Client: The target is a signal transducing protein from Bacillota: MWTVVYIAQSRQEMEKIEKALCEQGVLVKIKKIGKNNDDNGLYEILVPKSEVDDAYIILTSITF

The starting nanobody, numbered sequentially like the target, is: DVQLVESGGGLVQPGGSLRLSCAASGFTSSIDLMGWFRQAPGKEREFIGAINLIVGFTFYAVSEWGRFTISRDNSKNTLYLQMNSLRPEDTAVYYCAAILPTSDDEDEAYWYWGQGTLVTVSS

Structure prediction before any mutation:
């Protein structure tokens, strides 16, 4: 089961986060959000519920 | 039946503070995530931050610099946005959003949006 751990506001931000999670062995799923128009640039970052704690540790360590 | 109702918007002077509320009702399943977005005139809707209600972790858009704080009450049905040190560029309609779990192979999450509450920061 997958849950949302972050909302990215650009493809660049989404790719940075996906890479960081994958490099630490966390499974990642990306969903692009289409609201009113499909080009709003929002991405859900999802991980398995069993990996949420690990994902949050990694997310808090990312420097932007 | 499913509703998100924002309140607390209004006119505030630069440097002031406001606390927005979002009351959630009519949801038959647990909410995975609640968050705040805003949209200024002529701009795209911008993510502010959210709380994952499964874990209780709060996260903010990179562009936030600590002026805004997200919290919730013990019932988990009300989300708050505390906004401090407001500037004219914070003028926007502020939206609450909620994400429910998808139960199958759907390509997109189900997002529910409130009607928005207007915040105007002006002298």
């Amino acid at each position: 089961m997958w849950t949302v751990v972050y909302i990215a506001q650009s493809r660049q931000e989404m790719e940075k986060i996906e890479k960081a999670l994958c490099e630490q062995g966390v499974l990642v799923k990306i969903k692009k959000i289409g609201k009113n128009n499909d080009d709003n640039g929002l991405y859900e970052i999802l991980v398995p519920k069993s990996e949420v704690d690990d994902a949050y540790i990694i997310l808090t360590s990312i420097t932007f | 039946d499913v509703q998100l109702v924002e309140s607390g918007g209004g006119l505030v002077q630069p440097g002031g503070s406001l606390r927005l509320s979002c009351a959630a009702s009519g949801f038959t399943s647990s909410i995975d995530l609640m968050g705040w977005f805003r949209q200024a005139p002529g701009k795209e809707r911008e993510f502010i931050g959210a709380i994952n209600l499964i874990v209780g972790f709060t996260f903010y858009a990179v562009s936030e610099w600590g002026r805004f704080t997200i919290s919730r009450d013990n019932s988990k049905n009300t989300l708050y946005l505390q906004m401090n040190s407001l500037r004219p560029e914070d003028t926007a309609v502020y939206y609450c959003a909620a994400i429910l779990p998808t139960s199958d192979d759907e390509d997109e999450a189900y997002w529910y949006w409130g009607q928005g509450t207007l915040v105007t920061v002006s002298s």

Consultant: All structures and binding outcomes here are computed rather than measured.

Client: The binder's Asn52, in CDR2, hydrogen-bonds to the backbone of target Val4. Does predicted binding survive p.Asn52Tyr intact?

Consultant: No, it weakens. The variant has no reliable placement, but the ring probably cannot reproduce the small amide's bond.

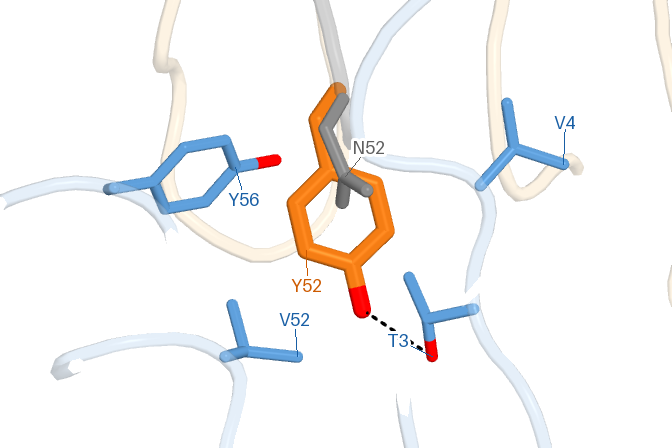
The p.Asn52Tyr site, with the old side chain gray, the new one orange, and target Thr3 and Val4 blue. Dashes in these pictures mark polar contacts in a single prediction; a bond that most other predictions lack is treated as absent in the text.

Client: Also in CDR2, Phe57 rests on target Tyr56 and Thr60, and Phe59 on target Val5, Tyr6 and Ile7. What is the expected affinity change for p.Phe57Leu + p.Phe59Arg?

Consultant: A large decrease, with no dependable pose. Burying arginine's charge against a hydrophobic strand may be costly, though neither mutation is isolated.

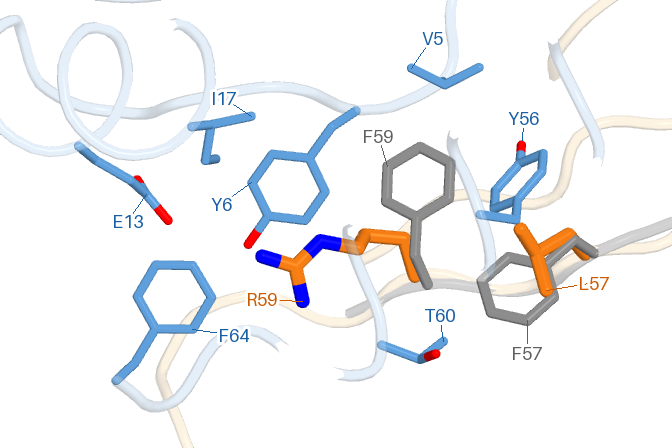
Mutations p.Phe57Leu + p.Phe59Arg overlaid on the baseline pose, near target Val5, Tyr6 and Tyr56.

Client: Besides changing Asn52 and Phe59, p.Asn52His + p.Val55Ile + p.Phe59Val + p.Asp107Ile replaces Val55, which touches target Val52 and Tyr56, and CDR3's Asp107, which grazes target Lys31. Is it a stronger binder?

Consultant: No, it's predicted to be weaker. Its placement is uncertain, so losing the amide or the ring is only a plausible cause.

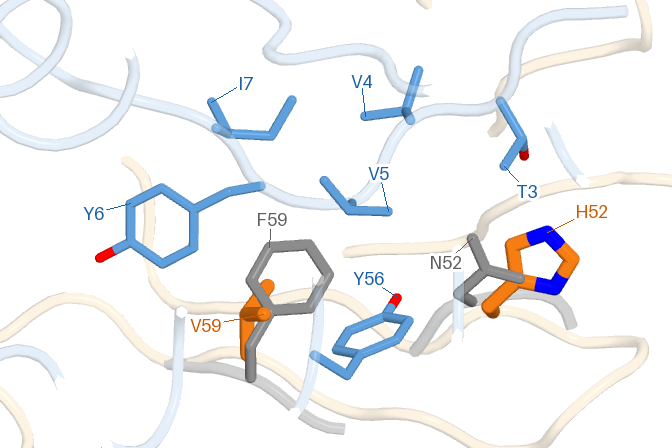
Mutations p.Asn52His + p.Phe59Val overlaid on the baseline pose, along target Thr3 to Ile7.

Client: Does binding survive p.Phe57Lys + p.Asp104Pro intact? Phe57 lies against target Tyr56 and Thr60, while CDR3's Asp104 has no steady partner.

Consultant: Yes, it's predicted to stay about the same. The pose shifts, Lys57 keeps target Tyr56 and forms a salt bridge with target Asp53, and Pro104 meets target Trp2 and Lys29. These gains may just offset the lost ring. The start remains the baseline.

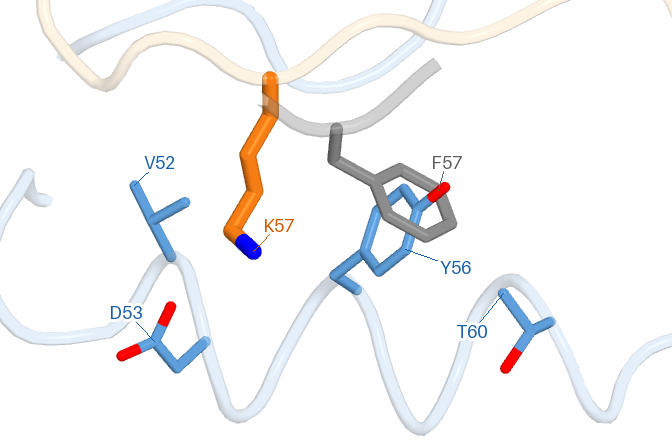
The p.Phe57Lys site beside target Asp53 and Tyr56.

Client: CDR3's Trp111 touches target Ile33 and Glu44, hydrogen-bonding to the latter. What affinity change is expected when it changes along with Phe57, in p.Phe57Leu + p.Trp111Tyr?

Consultant: An increase, making this the baseline. Leu57 contacts target Val5 and Tyr56, and Tyr111 keeps tryptophan's partners. In a shifted pose, binder Asp107 and Ala109 pair with the backbone of target Lys32, so the smaller side chains may let CDR3 settle closer.

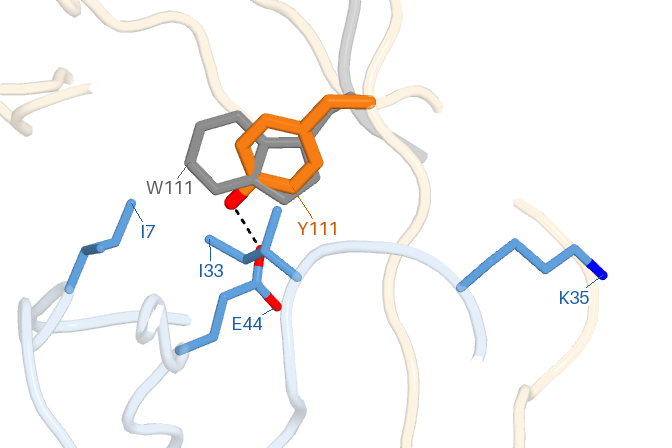
The p.Trp111Tyr site beside target Ile33 and Glu44.

Client: Leu57 now sits on target Val5 and Tyr56, and CDR3's Thr102 has no lasting contact. Is p.Leu57Tyr + p.Thr102Val a stronger binder?

Consultant: No, it's modelled as weaker. Tyr57 touches target Tyr56 and Thr60, and Val102 reaches target Leu46. Either mutation could be responsible, and the contacts don't settle which.

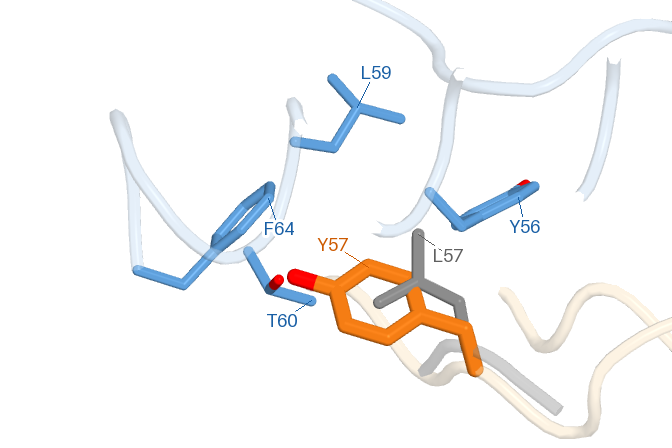
The p.Leu57Tyr site near target Tyr56 and Thr60, with the baseline overlaid on the new pose.

Client: Does predicted binding survive p.Leu57Phe alone, replacing that same leucine?

Consultant: No, it weakens. Phe57 touches target Val5, Val52 and Tyr56, but binder Val55 loses target Val52, and Tyr111 loses its packing against target Glu44. In this background, the ring seems to unsettle other contacts.

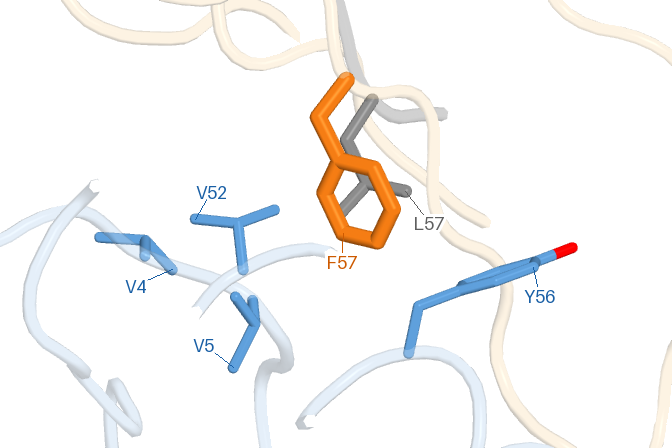
The p.Leu57Phe site among target Val5, Val52 and Tyr56.

Client: In this baseline, Asn52 bonds to both target Thr3 and the Val4 backbone. What is the expected affinity change for p.Asn52Arg?

Consultant: A large decrease. No trustworthy pose emerges, but arginine is probably too long for bonds made so close to the strand.

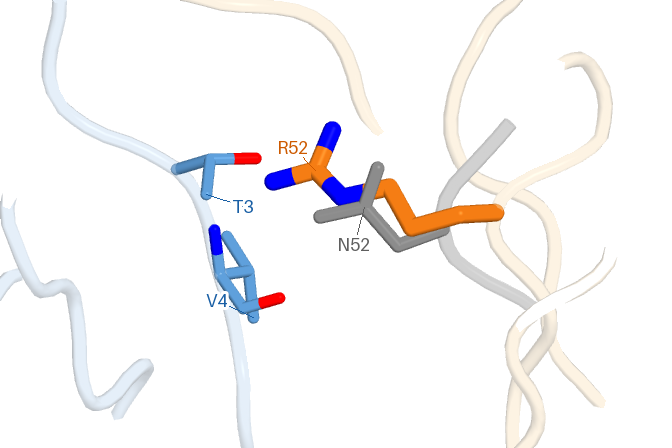
Mutation p.Asn52Arg overlaid on the baseline pose, beside target Thr3 and Val4.

Client: Asn52 and Phe59 hold that strand. In CDR3, Asp104 pairs with target Lys29, while Ala109 touches target Lys31 and Glu44 and bonds to the backbone of target Lys32 and Gly34. Is p.Asn52Leu + p.Phe59Leu + p.Asp104Tyr + p.Ala109Tyr a stronger binder?

Consultant: No, it's predicted to be far weaker, and cannot be placed reliably. It removes an amide and a charge and adds bulk at a close contact, any of which could hurt.

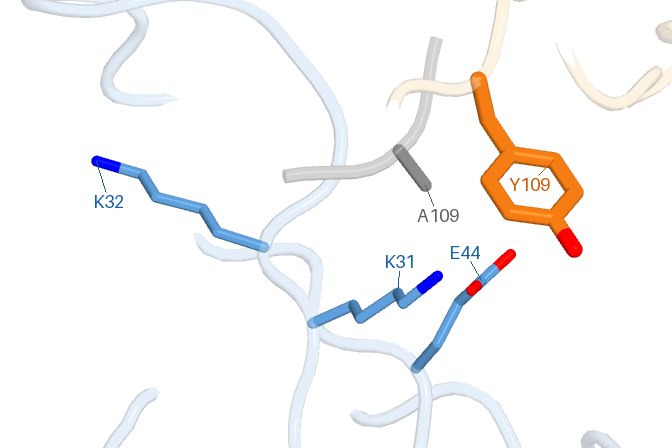
Mutation p.Ala109Tyr overlaid on the baseline pose, near target Lys31, Lys32 and Glu44.

Client: In CDR3, Ile99 skims target Glu44, Glu108 touches target Lys35, and Tyr111 holds target Ile33 and Glu44. With Leu57 changing too, does predicted binding survive p.Leu57Phe + p.Ile99Arg + p.Glu108Met + p.Tyr111Trp?

Consultant: Yes, and it improves, so all four carry forward. Arg99 contacts target Val4 and forms a salt bridge with target Glu44, despite the like charge of target Lys31 nearby. Met108 lies against target Lys32 and Gly34. Phe57 and Trp111 restore starting residues, so the advantage over the start lies with Arg99, Met108 or both.

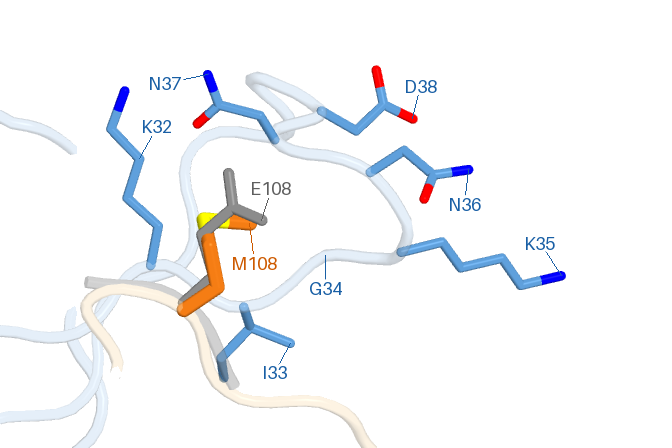
The p.Glu108Met site near target Lys32, Gly34 and Lys35.

Client: CDR3's Ser103 bonds through its backbone to target Lys31. What is the expected affinity change for p.Ser103Tyr?

Consultant: None to speak of, and the baseline stays. Tyrosine keeps the bond, presumably because it needs no particular side chain.

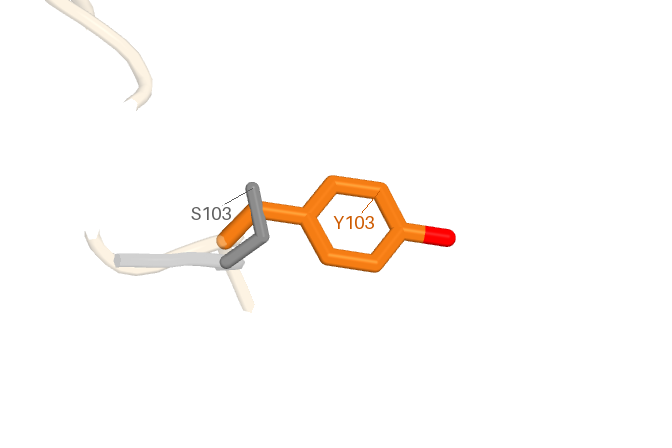
The p.Ser103Tyr site, with no target residue close enough to draw.

Client: Arg99 pairs with target Glu44, Thr102 brushes target Lys31, and Met108 and Tyr110 line target Lys32, Gly34 and Lys35. Is p.Arg99Asn + p.Thr102Glu + p.Met108His + p.Tyr110Asp a stronger binder?

Consultant: No, it's computed to be weaker. The pose shifts, with Glu102 forming salt bridges to target Lys29 and Lys31, and His108 bonding to the latter. But Asn99 hardly reaches the target, Asp110 loses steady contact, and binder Val62 leaves target Phe64. The new charge pairs apparently don't cover those losses.

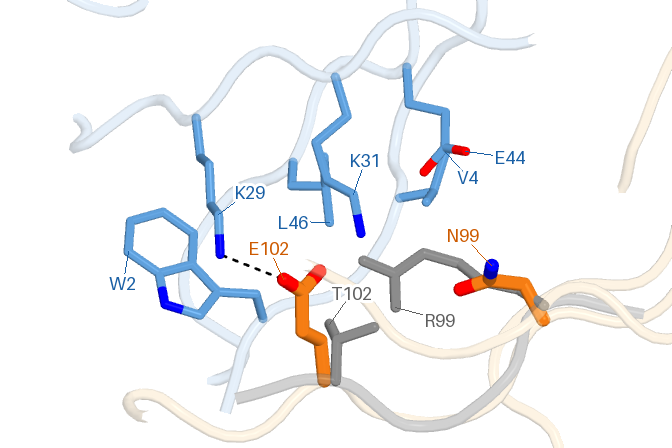
Mutations p.Arg99Asn + p.Thr102Glu near target Lys29, Lys31 and Glu44, with the baseline overlaid on the new pose.

Client: Phe59 spans target Val5 to Ile7, Asp107 and Ala109 bond to target Lys32's backbone, and Tyr110 touches target Gly34 and Lys35. Does predicted binding survive p.Phe59Leu + p.Asp107Phe + p.Ala109Trp + p.Tyr110Ser intact?

Consultant: No, it weakens. Leu59 misses target Ile7, and although Phe107 finds target Lys29, those backbone bonds vanish and Ser110 has no stable partner. Both thinner packing and a loosened CDR3 may contribute.

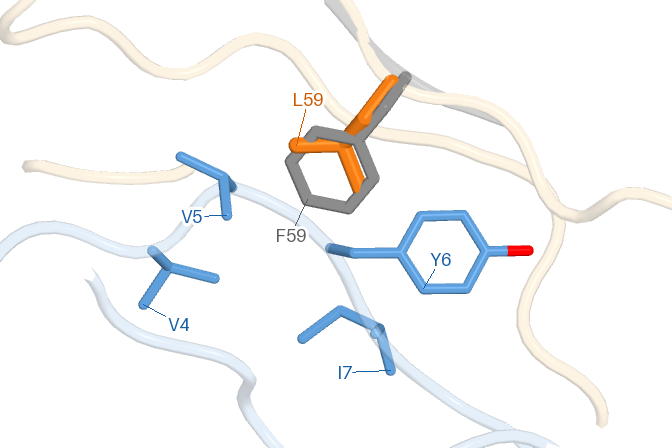
The p.Phe59Leu site along target Val5, Tyr6 and Ile7.

Client: CDR3's Glu106 only grazes target Lys31, while Trp111 touches target Ile7 and Ile33 and bonds to target Glu44. What affinity change is expected for p.Glu106Tyr + p.Trp111Tyr?

Consultant: An increase, and both join the baseline. Tyr106 makes a backbone hydrogen bond to target Lys31. Tyr111 sits against target Ile33 and Glu44, its hydroxyl suited to keeping the bond. Together they seem to outweigh contacts lost by binder Ala109 and Tyr110.

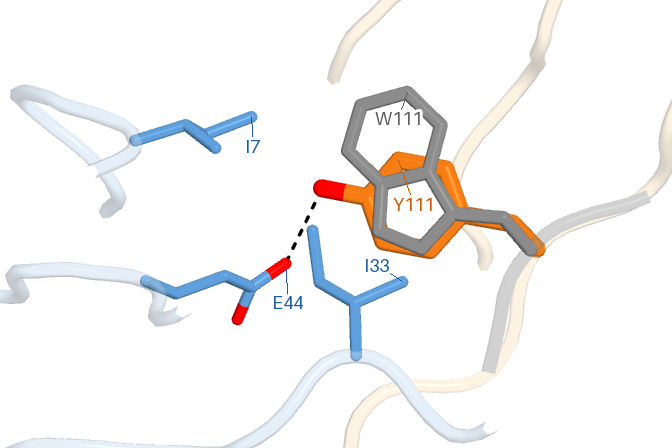
The p.Trp111Tyr site among target Ile7, Ile33 and Glu44.

Client: CDR1's Leu33 touches target Val4, Thr102 bonds to target Lys31, Asp104 meets target Trp2 and Lys29, and Tyr111 bonds to target Glu44. Is p.Leu33Phe + p.Thr102Asp + p.Asp104Trp + p.Tyr111Leu a stronger binder?

Consultant: No, it's predicted to be weaker. Phe33 adds target Ile7, but Asp102 and Trp104 disengage, and Leu111 keeps only target Ile33. Lost hydrogen bonds are a likely cause.

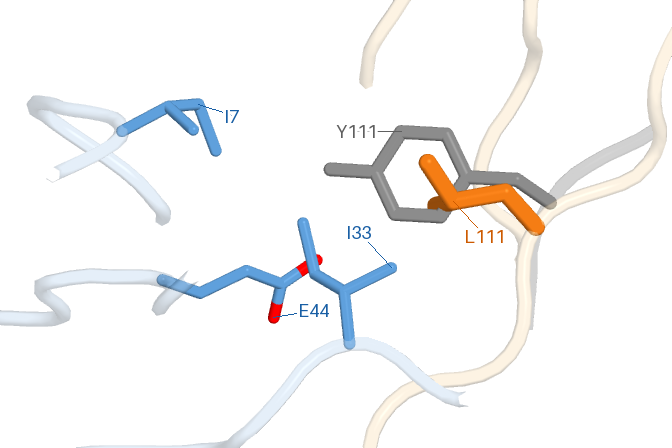
The p.Tyr111Leu site beside target Ile33 and Glu44.

Client: Phe57 nestles among target Val5, Val52 and Tyr56, and Tyr111 still holds target Ile33 and Glu44. Does predicted binding survive p.Phe57Tyr + p.Tyr111Asn intact?

Consultant: No, it weakens sharply, leaving the pose unresolved. Asparagine may be too short to replace tyrosine, though this pair alone cannot assign blame.

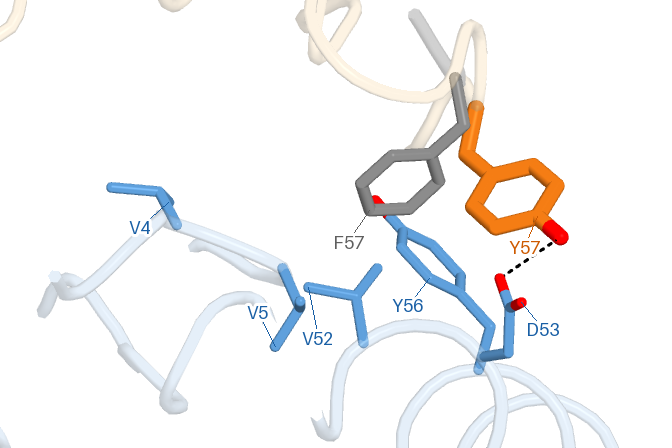
The p.Phe57Tyr site near target Val5, Val52, Asp53 and Tyr56.

Client: Asn52 still bonds to target Thr3 and Val4. What is the expected affinity change for p.Asn52Phe?

Consultant: A large decrease. Phe52 lies against target Val4, Val5 and Tyr6 in a shifted pose, but both hydrogen bonds are gone. Hydrophobic contact appears to be a poor substitute here.

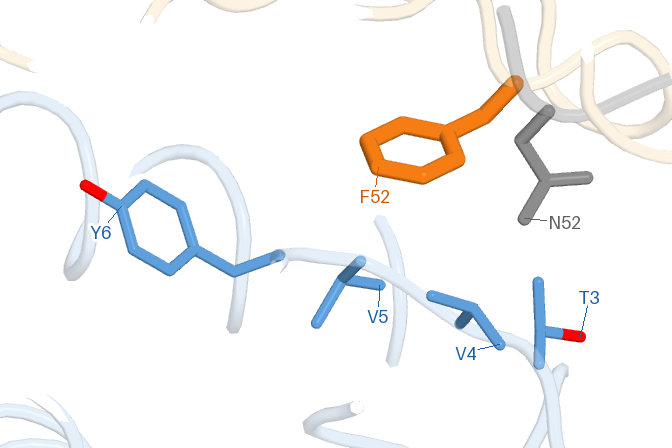
The p.Asn52Phe site along target Thr3 to Tyr6.

Client: Is p.Phe57Tyr alone a stronger binder, adding a hydroxyl to the ring that touches target Val5, Val52 and Tyr56?

Consultant: Yes, it's predicted to be stronger, and becomes the baseline. Tyr57 keeps target Val52 and Tyr56 and hydrogen-bonds to target Asp53. Binder Tyr60 and Asp105 gain backbone bonds to target Tyr6 and Trp2, respectively, while some bonds to target Lys31 go. The Asp53 bond may explain the gain, as it is absent in p.Leu57Tyr + p.Thr102Val. This result also points to Asn111 as the liability in p.Phe57Tyr + p.Tyr111Asn.

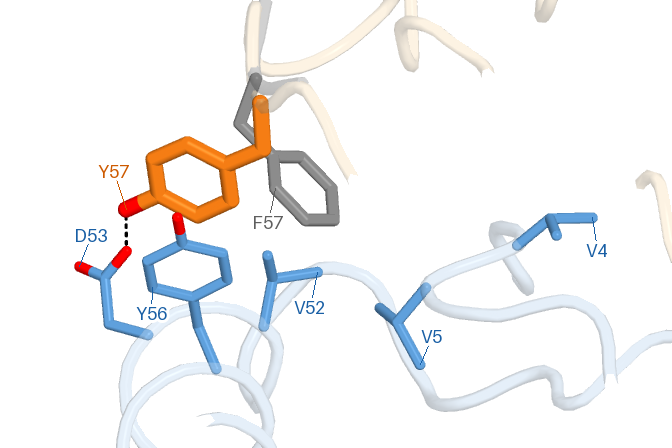
The p.Phe57Tyr site beside target Val52, Asp53 and Tyr56.

Client: Which design ranks highest overall?

Consultant: That one, which differs from the start by p.Phe57Tyr + p.Ile99Arg + p.Glu106Tyr + p.Glu108Met + p.Trp111Tyr. Its predicted binding is far better than the start's, with a confidently modelled interface. Its sequence is: DVQLVESGGGLVQPGGSLRLSCAASGFTSSIDLMGWFRQAPGKEREFIGAINLIVGYTFYAVSEWGRFTISRDNSKNTLYLQMNSLRPEDTAVYYCAARLPTSDDYDMAYYYWGQGTLVTVSS

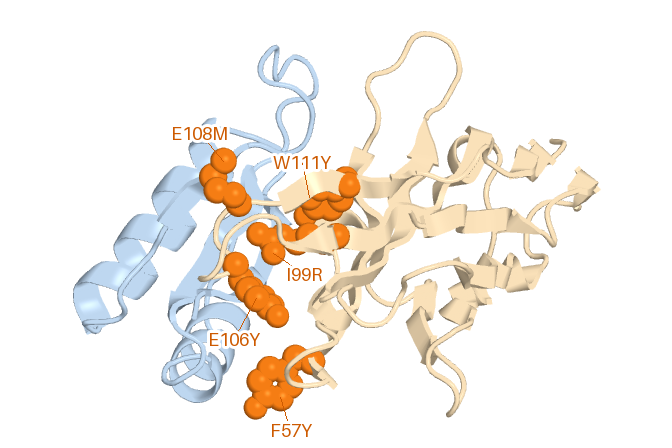
The whole final complex, target pale blue and binder pale orange, with side chains that differ from the start as orange spheres.

Client: What does this target want from a binder?

Consultant: Along the target strand from Thr3 to Ile7, the predictions favor a small hydrogen-bonding amide at binder position 52 and phenylalanine at 59, although 59 is never changed alone. Binder Leu33 and framework Phe37, Phe47 and Val62 supply surrounding hydrophobic contact.

Binder position 57 depends on context. Leucine beats phenylalanine in one background, while the top design uses tyrosine to cover the target helix and bond to its Asp53.

Around target Glu44, the predictions favor a positive charge at binder 99 and an aromatic hydrogen-bond donor at 111. Binder Tyr106 and Met108 end up against target Met1 and Lys31, though, like Arg99, neither is assessed alone.

They argue against replacing binder Asn52 with bulky or nonpolar residues, shrinking or charging Phe59, or removing the ring at 111. Large residues at binder 109 appear only in variants predicted to be weaker, and extra contacts seldom seem to repay disturbing the hydrogen bonds already in place.